A helical minibinder on the first C-terminal domain of an RsmF rRNA methyltransferase

The surface covered by this binder is mostly greasy, with charge around its edges. The target is the RsmF rRNA methyltransferase first C-terminal domain-containing protein from Eubacteriales, and the binder is an 82-residue helical minibinder. All structures and all binding effects described here are computed predictions; none was measured.

Target sequence: PFKPEKPAKPCKEWLEFAGKYFPALADRPLLKAGELLLLPPETPLPPHKLRVMRCGVAAGTVQKNRFVPAHHLFTAFGHTCTNQERLTLDDERTAAWLRGEEIEARTAENGWCCVLVDGFSLGAGKVSGGKVKNHYPKALRNLK
Starting design: SDFDEFRGNLSAEERRAALQELIDEMAEENGIEDVDVGNMSVQEMFDFALANVHKLTDSQKELLVILIAAHTLQEAIDEREQ

Predicted complex (target, then binder):
């Protein structure tokens, strides 16, 4: 585990990304731990500040002057994402997504999106060419 | 929100046990035999539950969605350490 060093200054890469995909989060304070930007919880903090840092939501990193979002951002706040691919439990794409497979894009536009099942976030996707690529992490680990 | 706190309060062991119980209950209620949940991975259990989604009660469907979401969140948290 790591300990946040201090509040992060706003950066243009986060603000541009959040303004587009998560506008409700754009004005939130940020923390930084090494390269990782984090969103602390807004609701009442637990009495243990260390637990708050552990429970904070990873937002992402800045790489090559672009914001690269963390999967955690989408799983925690995906219901607020402006670009969504919405599944139901009955949709065959749901099992495919959980297996790490690429699925057909039916509602999301090109760019980052949140994939949801019955309104609950399943994480980040990246839409291009009519497909939602499973962008993050269990799928990548399971390919081995 | 309350859902986010609920998702964050389940341990991996608790999520696995709840999923196993959901599958066992569904199987018993529908006369499905020879379901070996003890040897299934979490992914295999999700695949099995989703393949049988029409046999789930409304309460079981709600629980399944919560377990999927909690598993996905935990994977996101675990991945950032790799």
């Amino acid at each position: 585990p790591f300990k946040p060093e201090k509040p992060a200054k706003p950066c243009k890469e986060w603000l541009e990304f959040a303004g587009k995909y998560f506008p409700a989060l754009a004005d939130r304070p940020l923390l930084k731990a090494g390269e990782l930007l984090l969103l602390p919880p807004e609701t009442p903090l637990p009495p243990h500040k260390l637990r708050v840092m552990r429970c904070g939501v990873a937002a992402g990193t800045v790489q090559k002057n672009r914001f690269v979002p963390a999967h955690h951002l989408f799983t925690a706040f995906g219901h607020t994402c402006t670009n969504q691919e919405r599944l139901t439990l009955d949709d065959e794409r749901t099992a495919a997504w959980l297996r790490g497979e690429e699925i057909e894009a039916r509602t999301a536009e090109n760019g980052w999106c949140c994939v949801l099942v019955d309104g609950f976030s399943l994480g980040a996707g990246k839409v291009s060419g009519g497909k939602v690529k499973n962008h993050y992490p269990k799928a990548l680990r399971n390919l081995k | 929100s309350d859902f986010d706190e609920f998702r964050g309060n389940l341990s991996a062991e608790e999520r696995r046990a709840a999923l196993q119980e959901l599958i066992d209950e569904m199987a018993e209620e529908n006369g499905i035999e020879d379901v070996d949940v003890g040897n299934m991975s979490v992914q295999e259990m999700f695949d099995f539950a989703l393949a049988n989604v029409h046999k789930l009660t409304d309460s079981q469907k709600e629980l399944l969605v919560i377990l999927i979401a909690a598993h996905t969140l935990q994977e996101a948290i675990d991945e950032r350490e790799q």

On the target, L98 and R99 lie on a helix, F120 and L122 on a strand, L89 and D90 in a loop, and L140 and L143 near the C-terminal end. The binder met them mainly with helices 3 and 4. F46 rested on L98, D47 formed a salt bridge with R99, L64 and V65 covered L89, and A69 sat against F120. Each trial below changed the best design so far.

Trial 1 tested Q43L+D47E, both on helix 3, and the modelled interface improved. Q43 had touched L98 and R99 of the target; L43 kept both and added L143. E47 held the same salt bridge with R99 that D47 had made. Leucine probably suits this spot because it is greasy, like L98 and L143, though the pair was not separated. Both substitutions were carried forward.

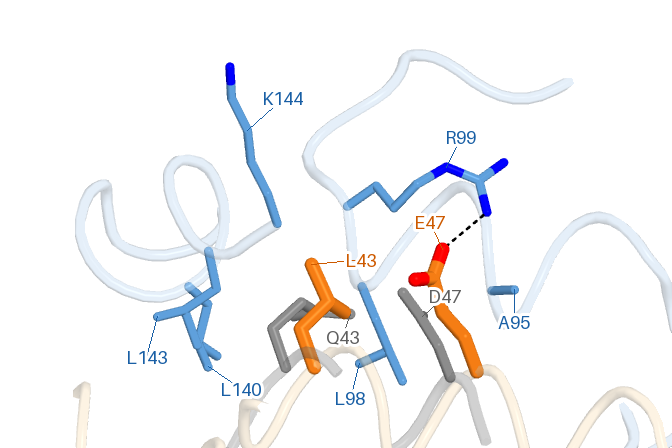
Q43L and D47E near target residues L98, R99, L140 and L143, with the old side chains in gray, the new ones in orange and the target in blue. Dashes in these pictures mark polar contacts in a single prediction; the text follows the consensus of the predictions, so the two can differ.

Trial 2 tested E5Q+L73F, and the calculation scarcely distinguished the result from the best design so far, which was kept. Residue 5, on helix 1, had no steady target contact before or after. On helix 4, L73 had only grazed H72 and T75, while F73 lay against T75 and A76. The larger aromatic ring found more to touch, but evidently no predicted advantage.

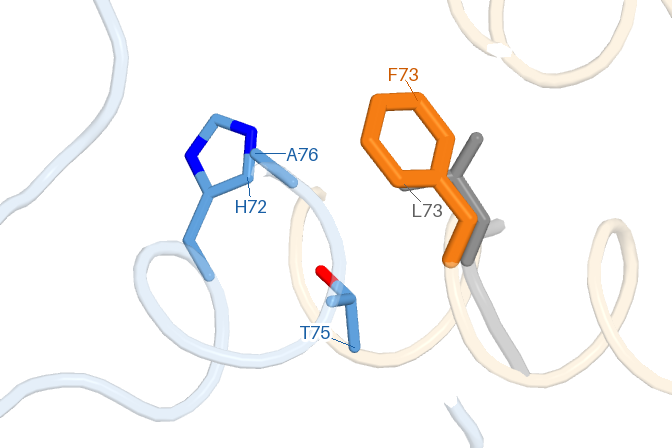
L73F beside target residues H72, T75 and A76.

Trial 3 tested E5Q+I68T and was strongly disfavored by the calculation, so neither substitution was kept. I68, in the middle of helix 4, lay against L98 and L122 of the target. T68 still reached both, but threonine is smaller and more polar, so it probably filled this greasy spot less well. E5Q is an unlikely culprit, since residue 5 touched nothing on the target and the same substitution had just made little difference in other company.

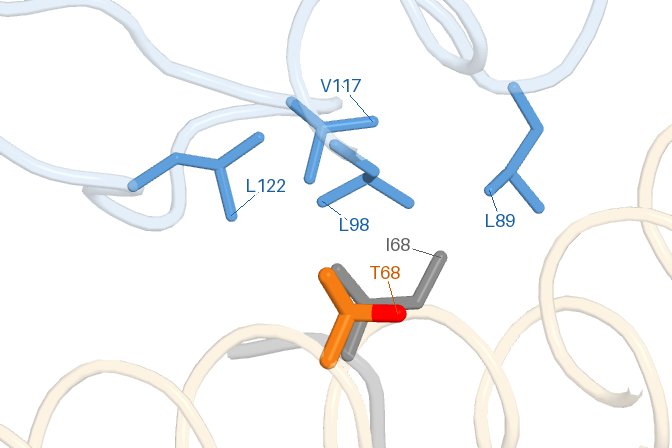
I68T among target residues L89, L98, V117 and L122.

Trial 4 tested E44S+V65I, and the modelled interaction stayed about as strong as before; the best design so far stood. Residue 44, on helix 3, made no steady target contact with either side chain. I65 touched the same L89, D118 and F120 as V65 had. Isoleucine is only slightly larger than valine and equally greasy, which fits the lack of change.

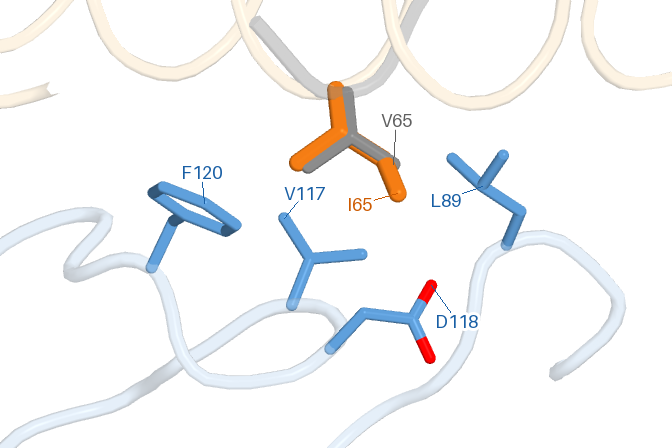
V65I against target residues L89, V117, D118 and F120.

Trial 5 tested D2N+E44K, and again the prediction hardly moved, so neither was adopted. Neither position had a steady target contact before or after. At K44 the charge was reversed without visible consequence, presumably because the side chain met no partner on the target.

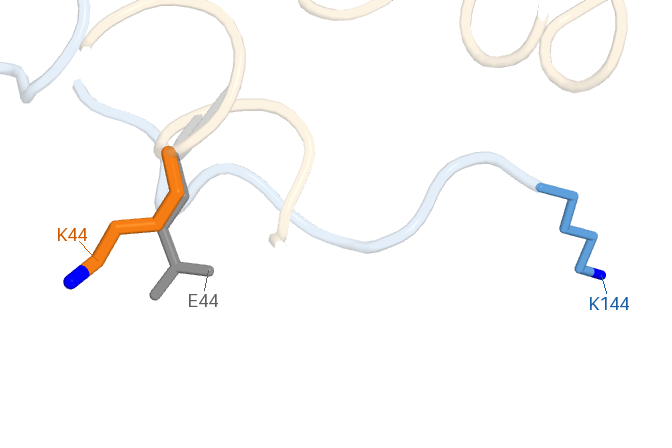
E44K with the nearby target residue K144.

Trial 6 tested L43M+K61I, and the modelled interface deteriorated severely; the best design so far was retained. L43 had rested on L98, R99 and L143, and K61, on helix 4, on L89. The variant gave no reliable placement on the target, so there are no new contacts to compare. Methionine and isoleucine are both greasy, and nothing here shows which substitution did the harm, or why.

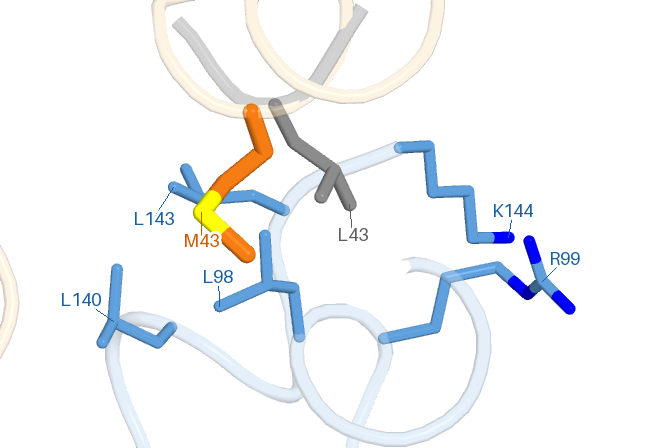
L43M laid onto the earlier design's pose, near target residues L98, R99, L140 and L143.

Trial 7 tested E44M+K61Q, and the calculation was indifferent; the best design so far remained in place. M44 found no steady target contact, just like E44. Q61 still lay against L89, as K61 had. The positive charge at 61 had no partner in this pose, which may be why losing it cost nothing noticeable.

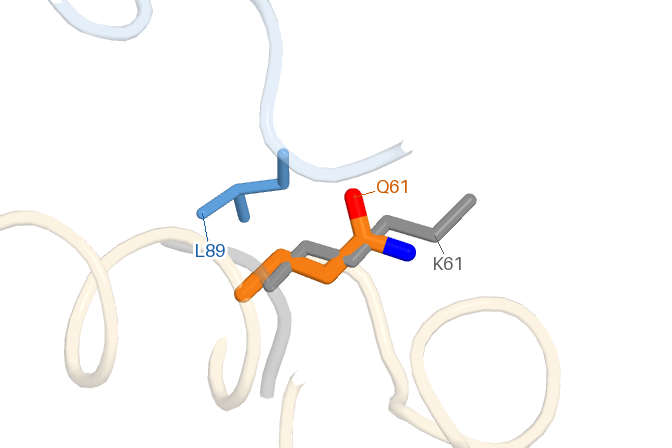
K61Q beside target residue L89.

Trial 8 tested L43N+K61R and was disfavored by the calculation, so both were dropped. N43 hydrogen-bonded to the backbone of L143 and still touched that residue, but contact with L98 and R99 was gone. R61 kept L89 and gained a salt bridge with D90. That gain did not rescue the pair; the likely cost was a polar side chain replacing a greasy one at 43.

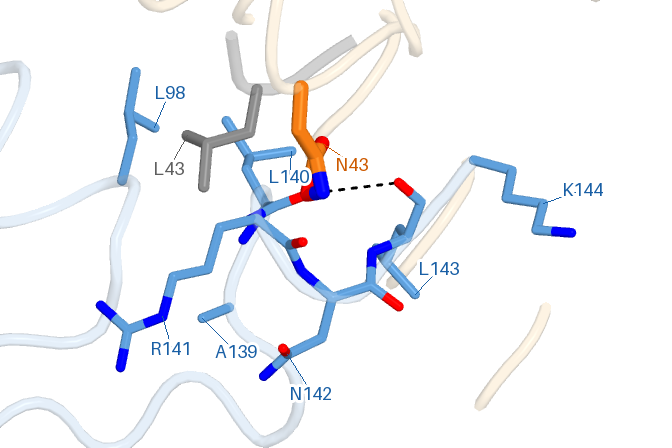
L43N near target residues L98, R99, L140 and L143.

Trial 9 tested R16Y+H71Q, and the modelled interaction got stronger. R16, on helix 2, had no steady target contact, whereas Y16 lay against K144. On helix 4, H71 had touched L140, and Q71 reached both L140 and L143. Swapping arginine for an uncharged tyrosine may have helped by removing a positive charge near the lysine. The two were not tested apart, and both were carried forward.

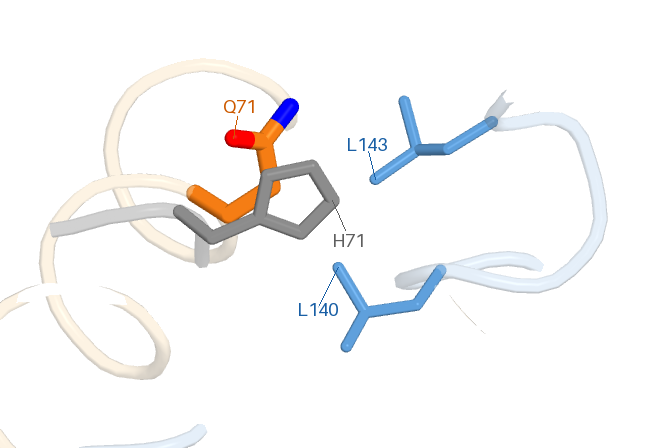
H71Q next to target residues L140 and L143.

Trial 10 tested A69K+L73E, both on helix 4, and the modelled interface deteriorated; the best design so far was kept. K69 still touched F120 and gained hydrogen bonds to S121 and to the backbone of T75. E73 only grazed H72 and T75. Nearby, T72 lost L122, A76 lost T75 and I77 lost H72. A long charged side chain in place of small A69 probably disturbed these neighbors, though L73E may have contributed.

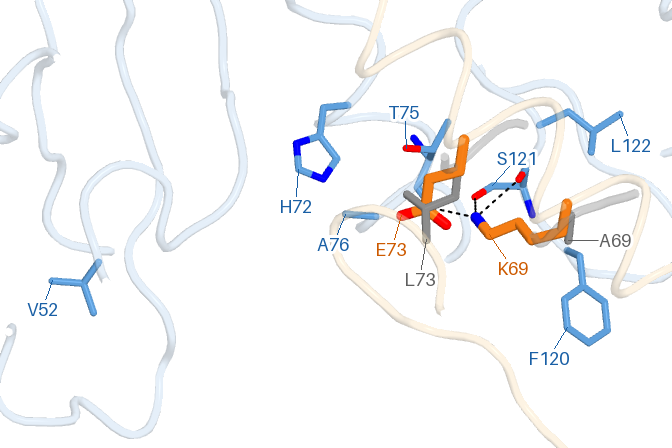
A69K and L73E among target residues H72, T75, F120 and S121.

Trial 11 tested L43W+E81G and was strongly disfavored by the calculation, so neither was carried forward. W43 kept L98 and R141 but lost R99, while V42 lost L143 and L50 lost L89. E81, near the end of helix 4, had only grazed M53 and R54, and G81 touched nothing. Tryptophan is probably too bulky for the space that leucine filled, though E81G cannot be cleared of blame.

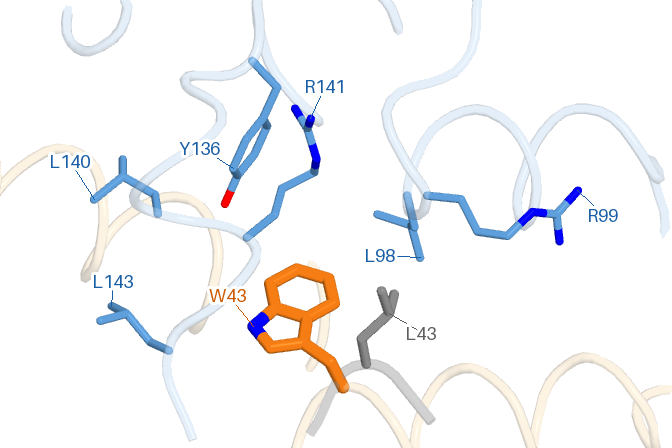
L43W near target residues L98, R99, L140 and R141.

Trial 12 tested L64Q+A69D, and the modelled interaction became much weaker; both were discarded. In the best design so far, L64 covered L89 and A69 sat against F120. The variant had no trustworthy pose, so its contacts cannot be read. Both substitutions put polar groups against greasy target residues, a plausible cause, but their shares cannot be divided.

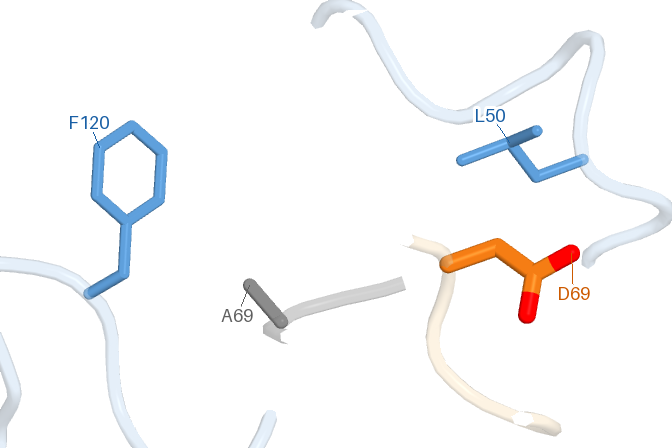
A69D laid onto the earlier design's pose, near target residues L50 and F120.

Trial 13 tested N9Q+I77L, and the modelled interface neither improved nor deteriorated noticeably, so the best design so far stood. N9, on helix 1, had brushed R51; Q9 did not touch the target. On helix 4, I77 had met V52, M53 and H72, while L77 kept only H72. R80 gained a hydrogen bond to the backbone of R54. Leucine and isoleucine are alike in size and greasiness, consistent with the small effect.

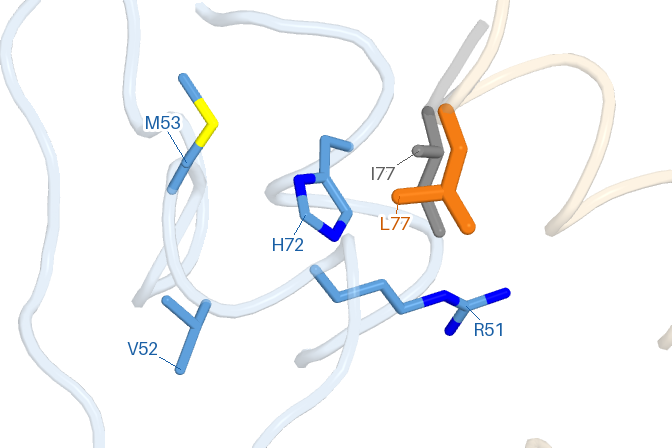
I77L beside target residues V52, M53 and H72.

Trial 14 tested N9A+L64E, and the modelled interface deteriorated severely; neither substitution was kept. N9 had made only slight contact with R51, while L64 rested squarely on L89. Once more the variant lacked a dependable pose. The likelier cause is E64, which would set a negative charge against a greasy leucine, but N9A was not tested alone.

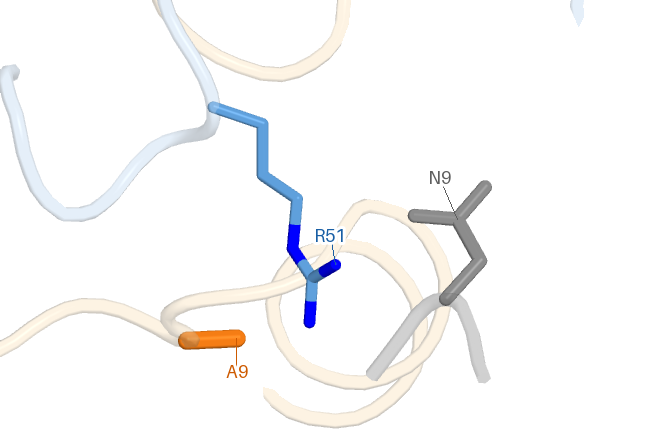
N9A laid onto the earlier design's pose, near target residue R51.

Trial 15 tested L43D+I68L and was strongly disfavored by the calculation, leaving the best design so far in place. D43 lost L98, R99 and R141 and touched only L140. L68 kept L98 and added L122. K61 gained a salt bridge with D90, but V42 lost L143 and A76 lost H71. The probable fault is a charged side chain at 43 where a greasy one had been; the effect of I68L is hidden behind it.

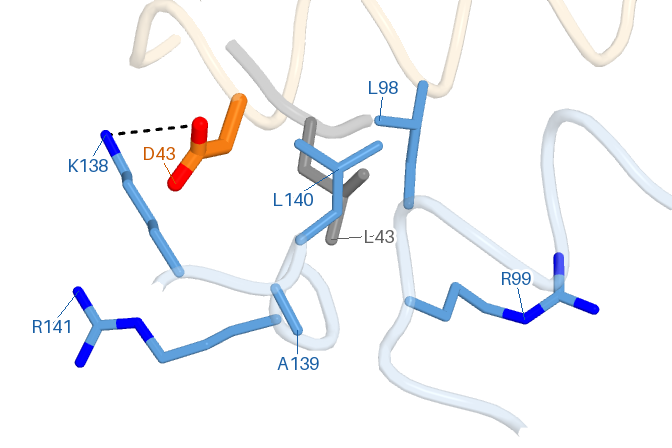
L43D near target residues L98, R99, L140 and R141.

Trial 16 tested L73H+E81N, both on helix 4, and was favored by the calculation. L73 had rested on T75; H73 did the same and added a hydrogen bond to it. N81 grazed R54, much as E81 had. V65 also gained V117, and R80 gained H72 while giving up a salt bridge with E5 inside the binder. A side chain that can both touch and hydrogen-bond plausibly suits polar T75, though E81N may have helped. Both were carried forward.

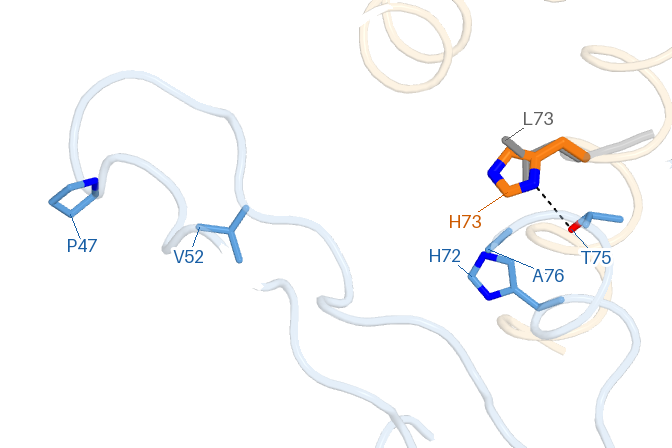
L73H beside target residues H72, T75 and A76.

Trial 17 tested I68M+I77L, and the prediction stayed level, so the best design so far was unchanged. M68 kept L98 and L122 and added L89, and L77 settled more firmly on H72. Against that, L43 lost R141 and Q71 lost L140. Methionine is about as greasy as isoleucine, which may be why position 68 tolerated it.

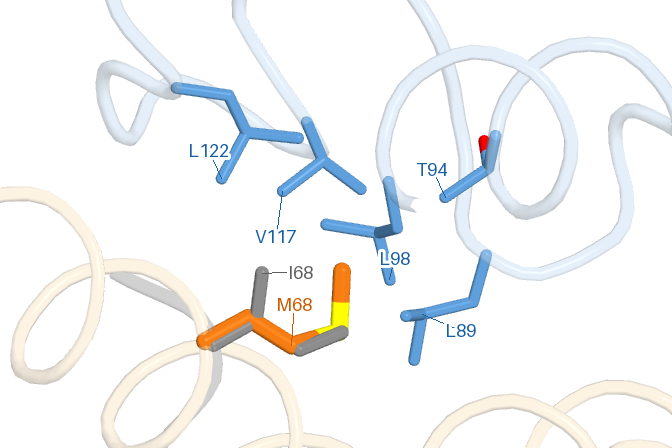
I68M among target residues L89, L98, V117 and L122.

Trial 18 tested I66R+T72A, again on helix 4, and the modelled interaction got stronger. I66 had only skimmed F120, while R66 lay against it. A72 kept L122 but lost the contact T72 had made with Y136. Arginine is long, and its positive charge can sit favorably against an aromatic ring, which may explain the gain. T72A was not isolated, and both substitutions were carried forward.

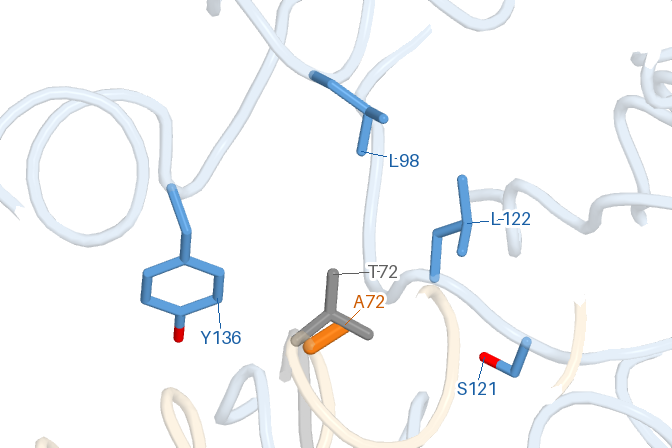
T72A near target residues L98, S121, L122 and Y136.

Trial 19 tested E47D+I68S, and the modelled interface deteriorated severely; both were rejected. D47 kept the contact and the salt bridge with R99. S68 only brushed L98, V117 and L122, where I68 had sat firmly on L98. Serine is small and polar, so the loss probably lies there, in line with I68T earlier.

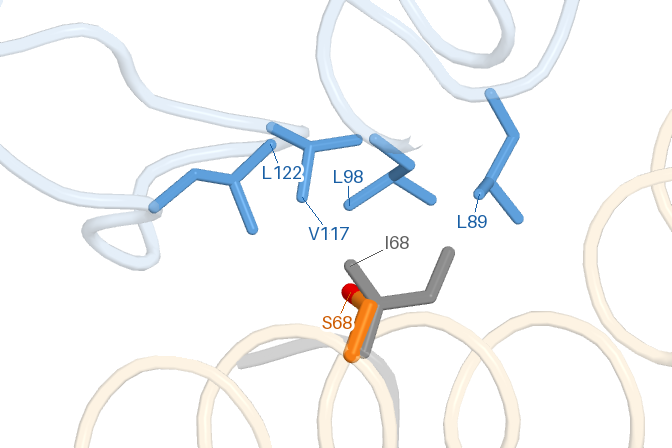
I68S among target residues L89, L98, V117 and L122.

The overall best was therefore the design from trial 18, which carried Q43L, D47E, R16Y, H71Q, L73H, E81N, I66R and T72A. Its predicted binding was far stronger than that of the start.

Final design: SDFDEFRGNLSAEERYAALQELIDEMAEENGIEDVDVGNMSVLEMFEFALANVHKLTDSQKELLVRLIAAQAHQEAIDERNQ

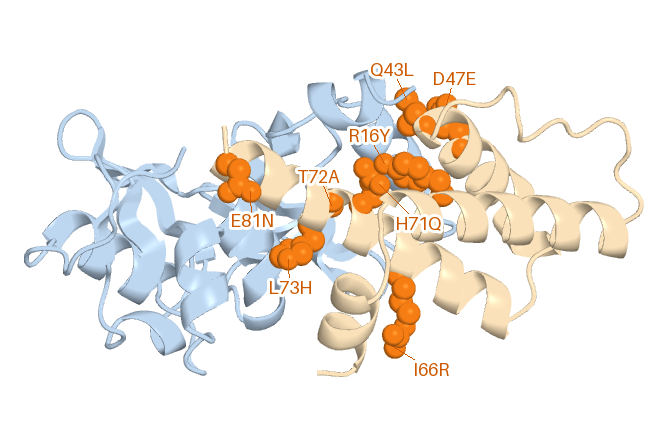
The whole final complex, with the target in pale blue, the binder in pale orange and the side chains that differ from the start as orange spheres.

What the predictions favor is a greasy center with polar contacts around it. Position 43 should be leucine, facing L98 and R99: methionine, asparagine, tryptophan and aspartate all came with losses, though each had a partner substitution. Position 68 needs a medium-sized greasy side chain against L98; isoleucine and methionine served about equally, while threonine and serine came with large losses. Keep leucine at 64 over L89, and small alanine at 69 beside F120, since polar or charged replacements at both accompanied losses. Position 47 needs an acid for R99, and either length made the salt bridge.

Around this center, the favored pairs suggest tyrosine at 16 near K144, glutamine at 71 near L140 and L143, histidine at 73 for T75, and arginine at 66 over F120, though none was proven alone. Positions 2, 5 and 44 touched nothing steadily, and changing them offered no visible gain. Above all, avoid placing charge or excess bulk in the greasy center: a new hydrogen bond or salt bridge there did not make up for lost fit.